# A nanobody against a GmrSD C-terminal domain protein

The target is a GmrSD restriction endonucleases C-terminal domain-containing protein from Lactobacillales.

Target sequence: MTESGVSNSILYVNEFLFSLEKGMDFNLNGNIDIEHIMPQSGLNRENIMSDAGLESQEEFRDYAEKLGNKILLESEINRGIGDAWFRTKRENTITSGHGYIGSKFPIAKSLVNYVNDTWTKTDIEVATEKAAKRIADFIFE

Starting nanobody, numbered sequentially rather than by an antibody scheme: QVQLVESGGGLVQAGGSLRLSCAASGFTSPILVMAWYRQAPGKEREWVAAILVETGSTKYADSVKGRFTISRDNAKNTVYLQMNSLKPEDTAVYYCYVISSTGYWGQGTQVTVSA

Co-folded model of the target and the binder:
Amino acid sequence: MTESGVSNSILYVNEFLFSLEKGMDFNLNGNIDIEHIMPQSGLNRENIMSDAGLESQEEFRDYAEKLGNKILLESEINRGIGDAWFRTKRENTITSGHGYIGSKFPIAKSLVNYVNDTWTKTDIEVATEKAAKRIADFIFE
Amino acid sequence: QVQLVESGGGLVQAGGSLRLSCAASGFTSPILVMAWYRQAPGKEREWVAAILVETGSTKYADSVKGRFTISRDNAKNTVYLQMNSLKPEDTAVYYCYVISSTGYWGQGTQVTVSA
């Protein structure tokens, strides 16, 4: 079994740095899960791969684990959204406070109003590049 | 049991200096970030300074850059905020914030800067 390690720590640092960039408060409380924006598994895998523009299971697995696809989320909220795809995760929370709109975490909250209704391979690549640059700028500043 | 003990607040005249300390103990997971926030009466809490423990890299809010210095005693898990050239606008309760397996807040220490 693979434990959370250096990669999980980097997600906490990324969320903190994102909060500073956006002028948001960053308050880590309660039970915290790592949320995959593009789910790493689930009943809709083929549809998710197709919608994201991914062509193989290996590519799907690789992209699911990229830095730009992983965010912090409250465990209770994560349980409520399950393996739902991107539009559903946001729409399901608009009126009830469940899902991303109910989250206190900076990145999840920012995704509520994401410019596109889809979360594709390109979105993951861009988010990964932005997160990596954010972290590198802090480290090498 | 995790504890954060803040100290060093007080009353000081404008132009003066204070040094805040936050001693962290009881952590079983690695400390990732140590930071200072502040909250003035009637205002939202705002970030002041941070240090990334692994690298020693620091970052500051624009309003304090050049006047405040965050530092860490590697041997004791203690973070400091050296506050120089204090202004009445710096008056606030200052909070230590530590990111590890989750986030931990100190109880706060009052800093009052008189004109």

All structures and changes in binding described here are computed predictions, not measurements.

## CDR2 and its partners in CDR3

Trial 1 combines the binder edits Thr55Ser and Thr58Val in CDR2 with Gly103Pro in CDR3. Thr55 packs against the target's Ile139, Thr58 grazes its Phe138 and Glu141, and Gly103 brushes its Leu28. The combination is predicted to weaken binding greatly, and the starting design remains the incumbent, the best so far. No reliable pose emerges. Proline may restrict a backbone that needs glycine's freedom, but no edit can be singled out.

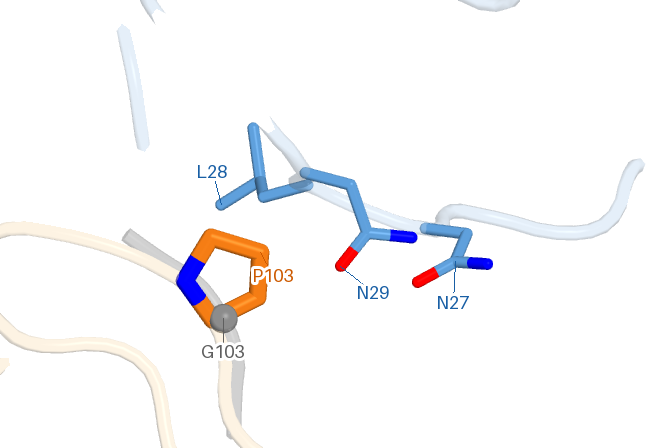
Gly103Pro, laid onto the earlier pose near the target's Asn27, Leu28 and Asn29, with old side chains in gray, new in orange and target residues in blue. The close-ups each come from a single predicted structure, whose polar contacts are dashed; the description keeps to bonds found in a majority of the models.

Trial 2 makes Ser57Asp in CDR2, where the serine packs against the target's Phe138 and Ile139 and hydrogen-bonds to their backbone. Predicted binding weakens sharply, and the edit is dropped. The variant has no dependable pose. A carboxylate is probably costly here, since it would shed water to sit beside hydrophobic side chains and backbone carbonyls.

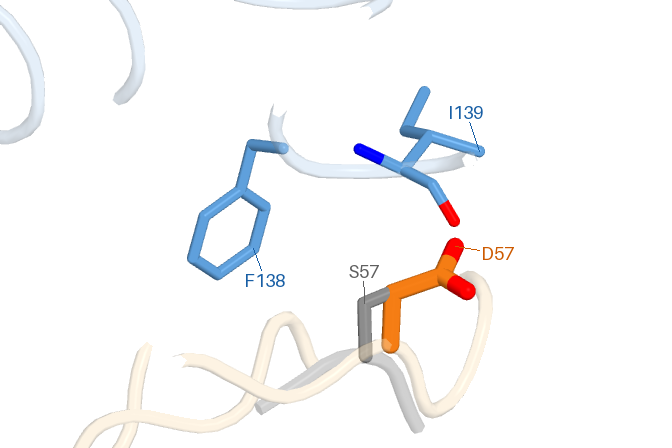
Ser57Asp beside the target's Phe138 and Ile139.

Trial 3 changes the same serine with Ser57Gly, alongside Val53Pro and Thr102Ser. Val53 has no steady target contact, while Thr102 hydrogen-bonds to the backbone of the target's Leu28. The trio is predicted to strengthen binding and becomes the incumbent. Gly57 only skims its former partners, Pro53 makes no lasting contact, and Ser102 keeps the hydrogen bond. The binder's Ala35 and Tyr37 now pack on the target's Phe16, though its Trp105 loses a hydrogen bond to the target's Asn27. A reshaped CDR2 may let the nanobody settle closer around Phe16, but the credit is shared.

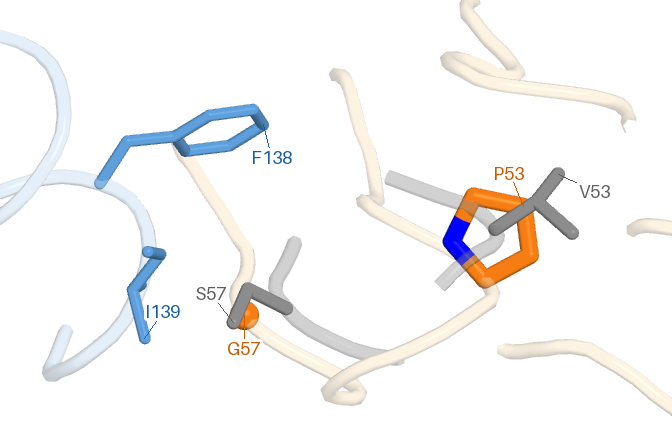
Ser57Gly and Val53Pro, with the target's Phe138 and Ile139.

Trial 4 pairs Leu52Ala in CDR2 with Ser101Gly in CDR3. Leu52 rests on the target's Val13, Phe138 and Ile139, and Ser101 grazes its Tyr12. Binding is predicted to strengthen, so both edits are carried forward. Ala52 retains Phe138 and Ile139, and the backbone of Gly101 hydrogen-bonds to the target's Ser9. The binder's Leu32 and Val33 take over Val13, and its Trp47 reaches Phe16, while some contacts with Tyr12 and Phe26 lapse. The smaller side chains plausibly let CDR1 approach the target helix bearing Val13.

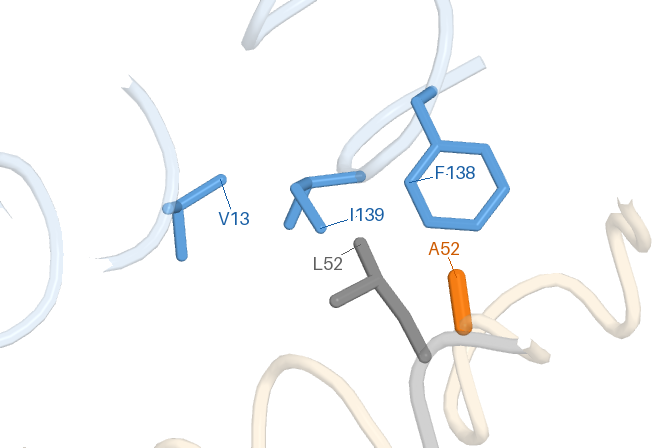
Leu52Ala among the target's Val13, Phe138 and Ile139.

Trial 5 introduces Val33Glu, Ala52Pro and Ser102Ala. Val33, in CDR1, packs on the target's Val13, Phe16 and Phe138, Ala52 on Phe138 and Ile139, and Ser102 on Tyr12. The set is predicted to weaken binding severely and is discarded. No credible pose is found. Burying glutamate among hydrophobic residues is a likely cause, although proline could also distort the strand leading into CDR2.

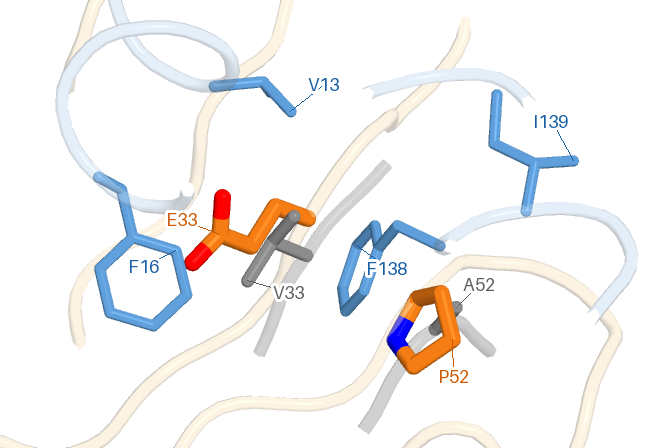
Val33Glu and Ala52Pro, with the target's Val13, Phe16, Phe138 and Ile139.

## The CDR3 tip and the hydrophobic patches beside it

Trial 6 makes Gly101Leu and Ser102Gln, replacing the glycine bonded to the target's Ser9 and the serine lying against its Tyr12. Predicted binding is about the same, and the incumbent stands. Leu101 packs on the target's Gly5 instead, Gln102 keeps Tyr12, and the binder's Arg45 gains a hydrogen bond to the backbone of the target's Phe26. The loop tip seems to have room for longer side chains, with gains and losses balancing.

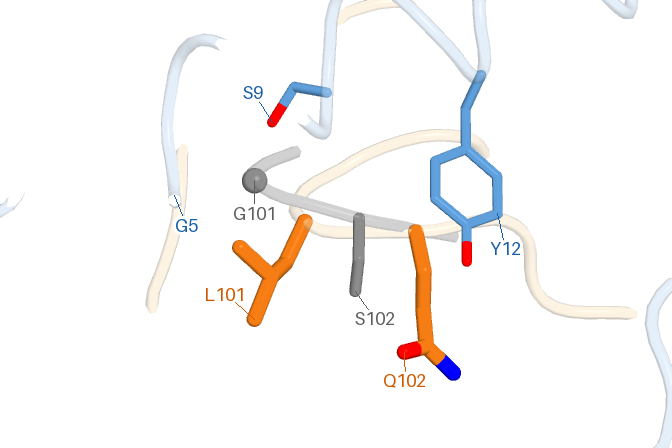
Gly101Leu and Ser102Gln near the target's Gly5, Ser9 and Tyr12.

Trial 7 tests Ala52Met, where the alanine meets the target's Phe138 and Ile139. This edit is predicted to weaken binding greatly and is not kept. Methionine touches the same residues, so the contacts do not explain the loss. The close fit formed around alanine may leave little space for a long side chain.

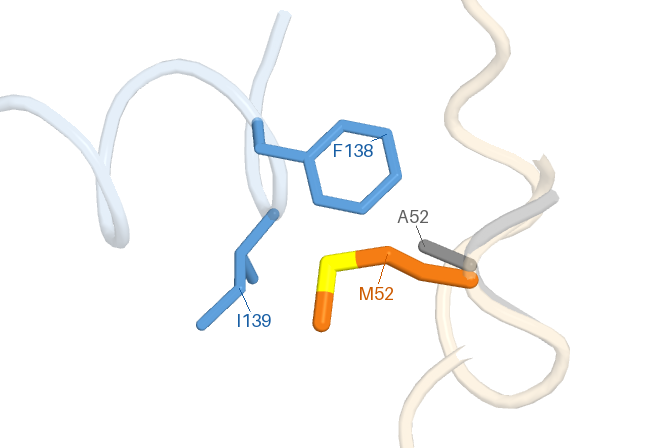
Ala52Met against the target's Phe138 and Ile139.

Trial 8 makes Tyr97Asp at the base of CDR3, where the tyrosine packs on the target's Leu28. Weaker binding is predicted, and the tyrosine stays. Asp97 hardly reaches Leu28, and the binder's Tyr37, Gly101 and Ser102 lose their holds on Phe16, Ser9 and Tyr12, despite new packing on the target's Ile10 and Phe26. A short, charged side chain probably cannot cover this hydrophobic surface as a ring does.

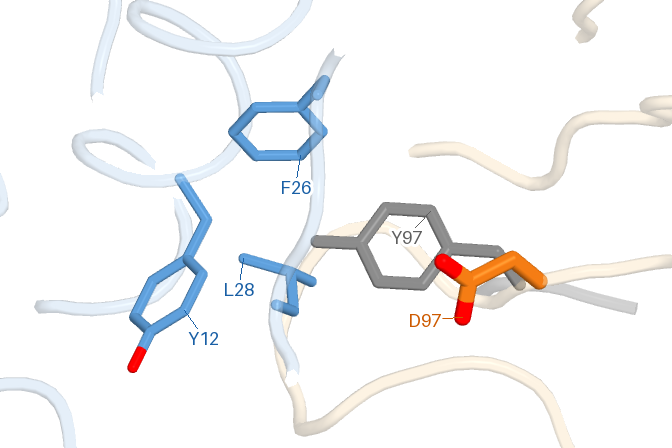
Tyr97Asp near the target's Tyr12, Phe26 and Leu28.

Trial 9 applies Ser102Arg to the serine resting on the target's Tyr12. The edit is predicted to strengthen binding, giving a new incumbent. Arg102 also packs on Tyr12, and the binder's Leu32 leaves the target's Ser9, so the contacts alone do not account for the gain. Arginine's long chain and flat, positive head may suit the aromatic ring especially well.

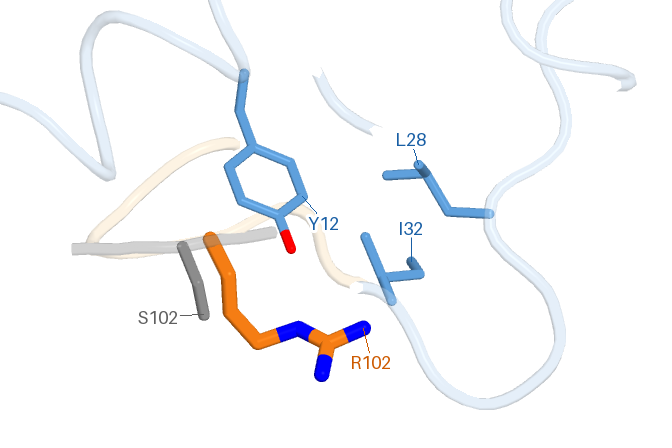
Ser102Arg with the target's Tyr12, Leu28 and Ile32.

Trial 10 combines Arg102Gly and Gly103His. The arginine lies against the target's Tyr12, and the glycine brushes Tyr12 and Leu28. Together the edits are predicted to weaken binding, and neither is retained. Gly102 merely grazes Ser9 and Tyr12, His103 packs on Tyr12, and the binder's Tyr97 loses Leu28. A neighbouring histidine apparently cannot replace the arginine, though it may also carry a cost of its own.

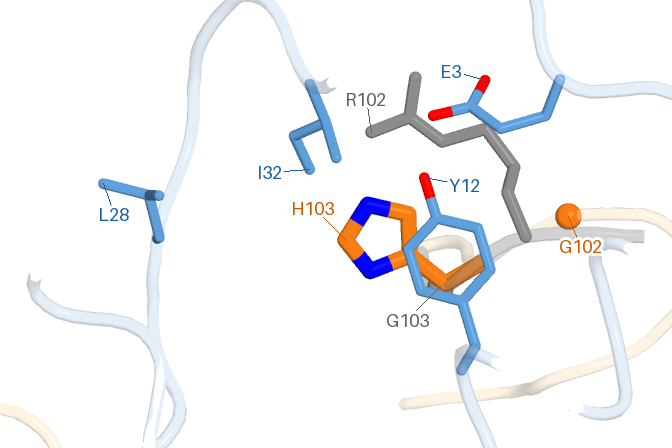
Gly103His and Arg102Gly, with the target's Glu3, Tyr12, Leu28 and Ile32.

Trial 11 makes Tyr97Phe and Gly101Gln. In the incumbent, Tyr97 packs on the target's Phe16, Phe26 and Leu28, and Gly101 bonds to its Ser9. Binding is predicted to hold roughly level, leaving the incumbent in place. Phe97 keeps the same partners, while Gln101 trades Ser9 for the target's Gly5. Together with the aspartate result, this suggests that the ring at position 97 matters more than its hydroxyl.

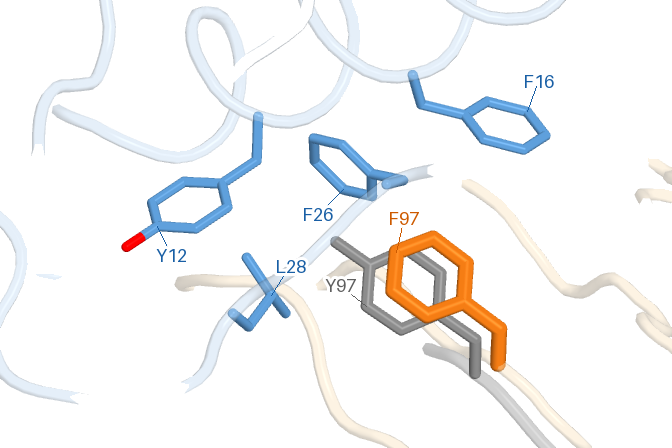
Tyr97Phe among the target's Tyr12, Phe16, Phe26 and Leu28.

## The target's Val13 helix and its flanks

Trial 12 places Ala52Phe at the binder's contact with the target's Phe138 and Ile139. It is predicted to weaken binding, so alanine remains. Phe52 holds only Phe138, the binder's Val33 loses Val13, and its Thr55 loses the target's Phe140. Added bulk probably props the surfaces apart. Size cannot be the whole story, however, since the smaller methionine fares worse.

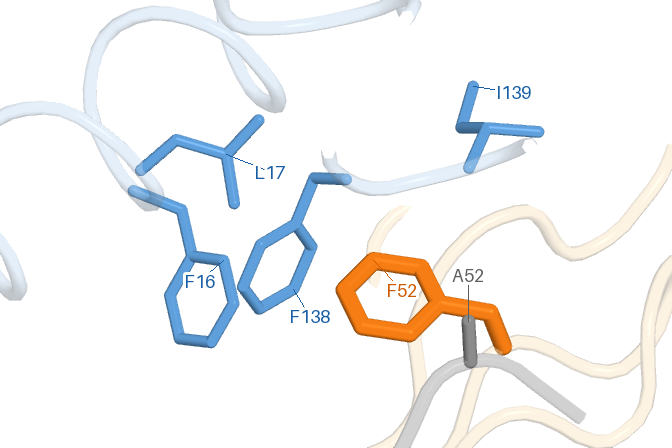
Ala52Phe beside the target's Phe16, Leu17, Phe138 and Ile139.

Trial 13 pairs Leu32Trp in CDR1 with Ile99Val in CDR3. Leu32 touches the target's Val13, and Ile99 its Tyr12, Val13 and Phe16. Little change in binding is predicted, and the pair is set aside. Trp32 spreads over the target's Val6, Ser9, Ile10 and Val13, while Val99 gains Ser9 but loses Phe16. The binder's Ala50 and Thr55 add contacts with Phe138 and Ile139. Broader coverage at the edge may only offset looser packing at the centre.

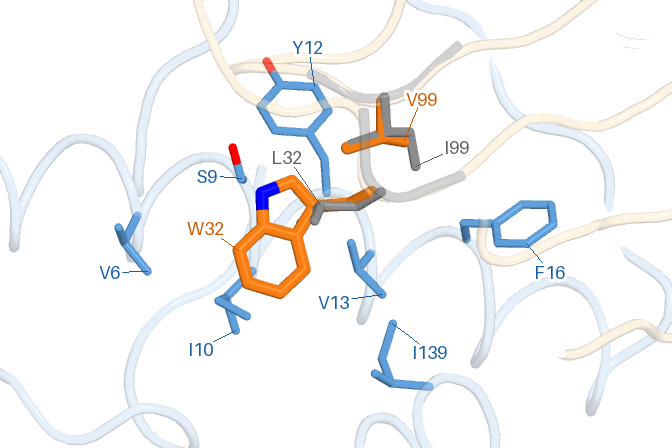
Leu32Trp and Ile99Val, with the target's Val6, Ser9, Ile10, Tyr12, Val13, Phe16 and Ile139.

Trial 14 restores a starting residue with Gly101Ser, at the glycine whose backbone bonds to the target's Ser9. Predicted binding is essentially unchanged, and glycine stays. Ser101 lacks that bond and only skims the target's Gly5, Asn8, Ser9 and Tyr12. The bond therefore seems dispensable, which points to Leu52Ala as the likelier source of the gain in trial 4.

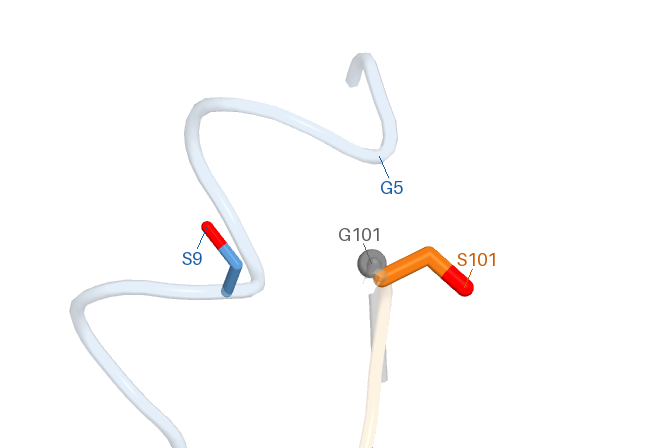
Gly101Ser near the target's Gly5 and Ser9.

Trial 15 makes Thr58Tyr and Gly103Asn. Thr58 grazes the target's Phe138, and Gly103 its Tyr12 and Leu28. The pair is predicted to leave binding much as it is, and is not adopted. Tyr58 remains at the margin, while Asn103 packs on Tyr12 and hydrogen-bonds to the Leu28 backbone. Other contacts come and go, with the binder's Tyr97 losing Leu28. The new hydrogen bond may simply repay the packing and hydration given up.

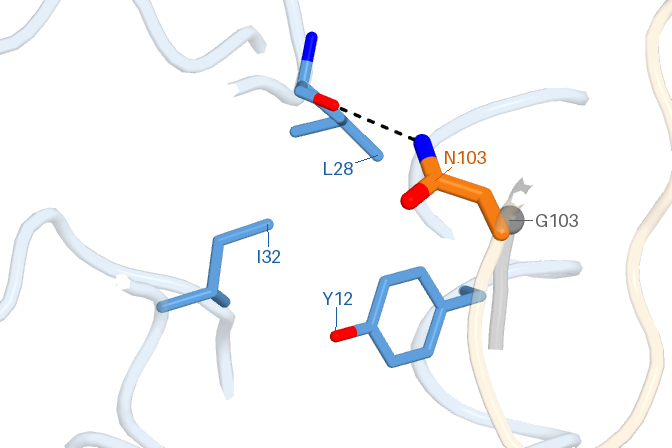
Gly103Asn with the target's Tyr12, Leu28 and Ile32.

Trial 16 combines Thr58Val, Ile99Leu and Ser100Asp. Thr58 brushes the target's Phe138, Ile99 packs on its Tyr12, Val13 and Phe16, and Ser100 grazes its Ser9. Binding is predicted to weaken, so the incumbent holds. Val58 stays peripheral, Asp100 has no steady partner, and Leu99 shifts to Phe16, Phe26 and Leu28. The binder's Leu32 and Ala50 gain contacts, but its Val33 loses Val13, and its Ala35 and Tyr37 lose Phe16. Leucine's different branching may unsettle the central packing, though the edits cannot be separated.

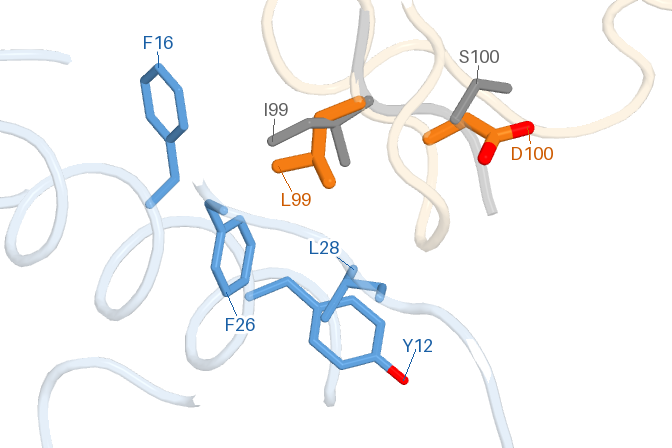
Ile99Leu and Ser100Asp, with the old binder laid onto the new pose near the target's Tyr12, Phe16, Phe26 and Leu28.

## The interface as a whole

The best design is the incumbent from trial 9, carrying Leu52Ala, Val53Pro, Ser57Gly, Ser101Gly and Thr102Arg. It is predicted to bind far more strongly than the start, with moderate confidence in the modelled interface.

Final sequence: QVQLVESGGGLVQAGGSLRLSCAASGFTSPILVMAWYRQAPGKEREWVAAIAPETGGTKYADSVKGRFTISRDNAKNTVYLQMNSLKPEDTAVYYCYVISGRGYWGQGTQVTVSA

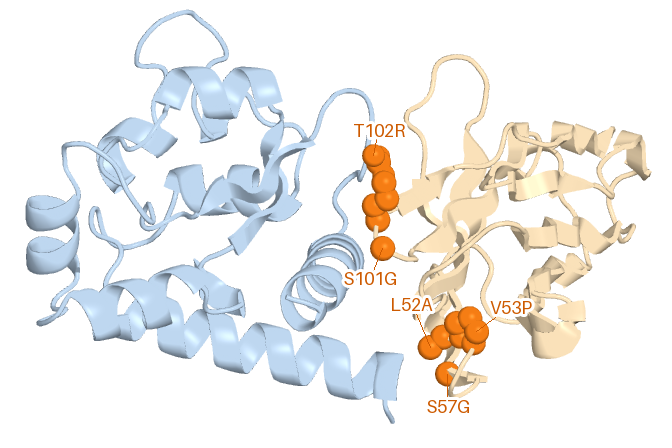
The final complex, with the target in pale blue, the binder in pale orange and side chains that differ from the start as orange spheres.

The predictions favor close hydrophobic packing around the target's Phe16, supplied by the binder's Val33, Ala35, Tyr37, Trp47, Ala50, Tyr97 and Ile99, with Leu32 helping to cover the target's Val13. Beside the target's Phe138 and Ile139, they favor a compact CDR2, with alanine at 52 and, as edits tested together, proline at 53 and glycine at 57. In CDR3 they favor an aromatic ring at 97 against the target's Phe26 and Leu28, and arginine at 102 against its Tyr12. Binder position 101 is permissive.

The predictions disfavor bulk at binder position 52 and aspartate at 57 or 97. Less certainly, because other edits accompany them, they argue against glutamate at 33, leucine at 99, glycine at 102 and proline at 52 or 103. Extra contacts at the rim bring no clear predicted benefit when central packing is given up.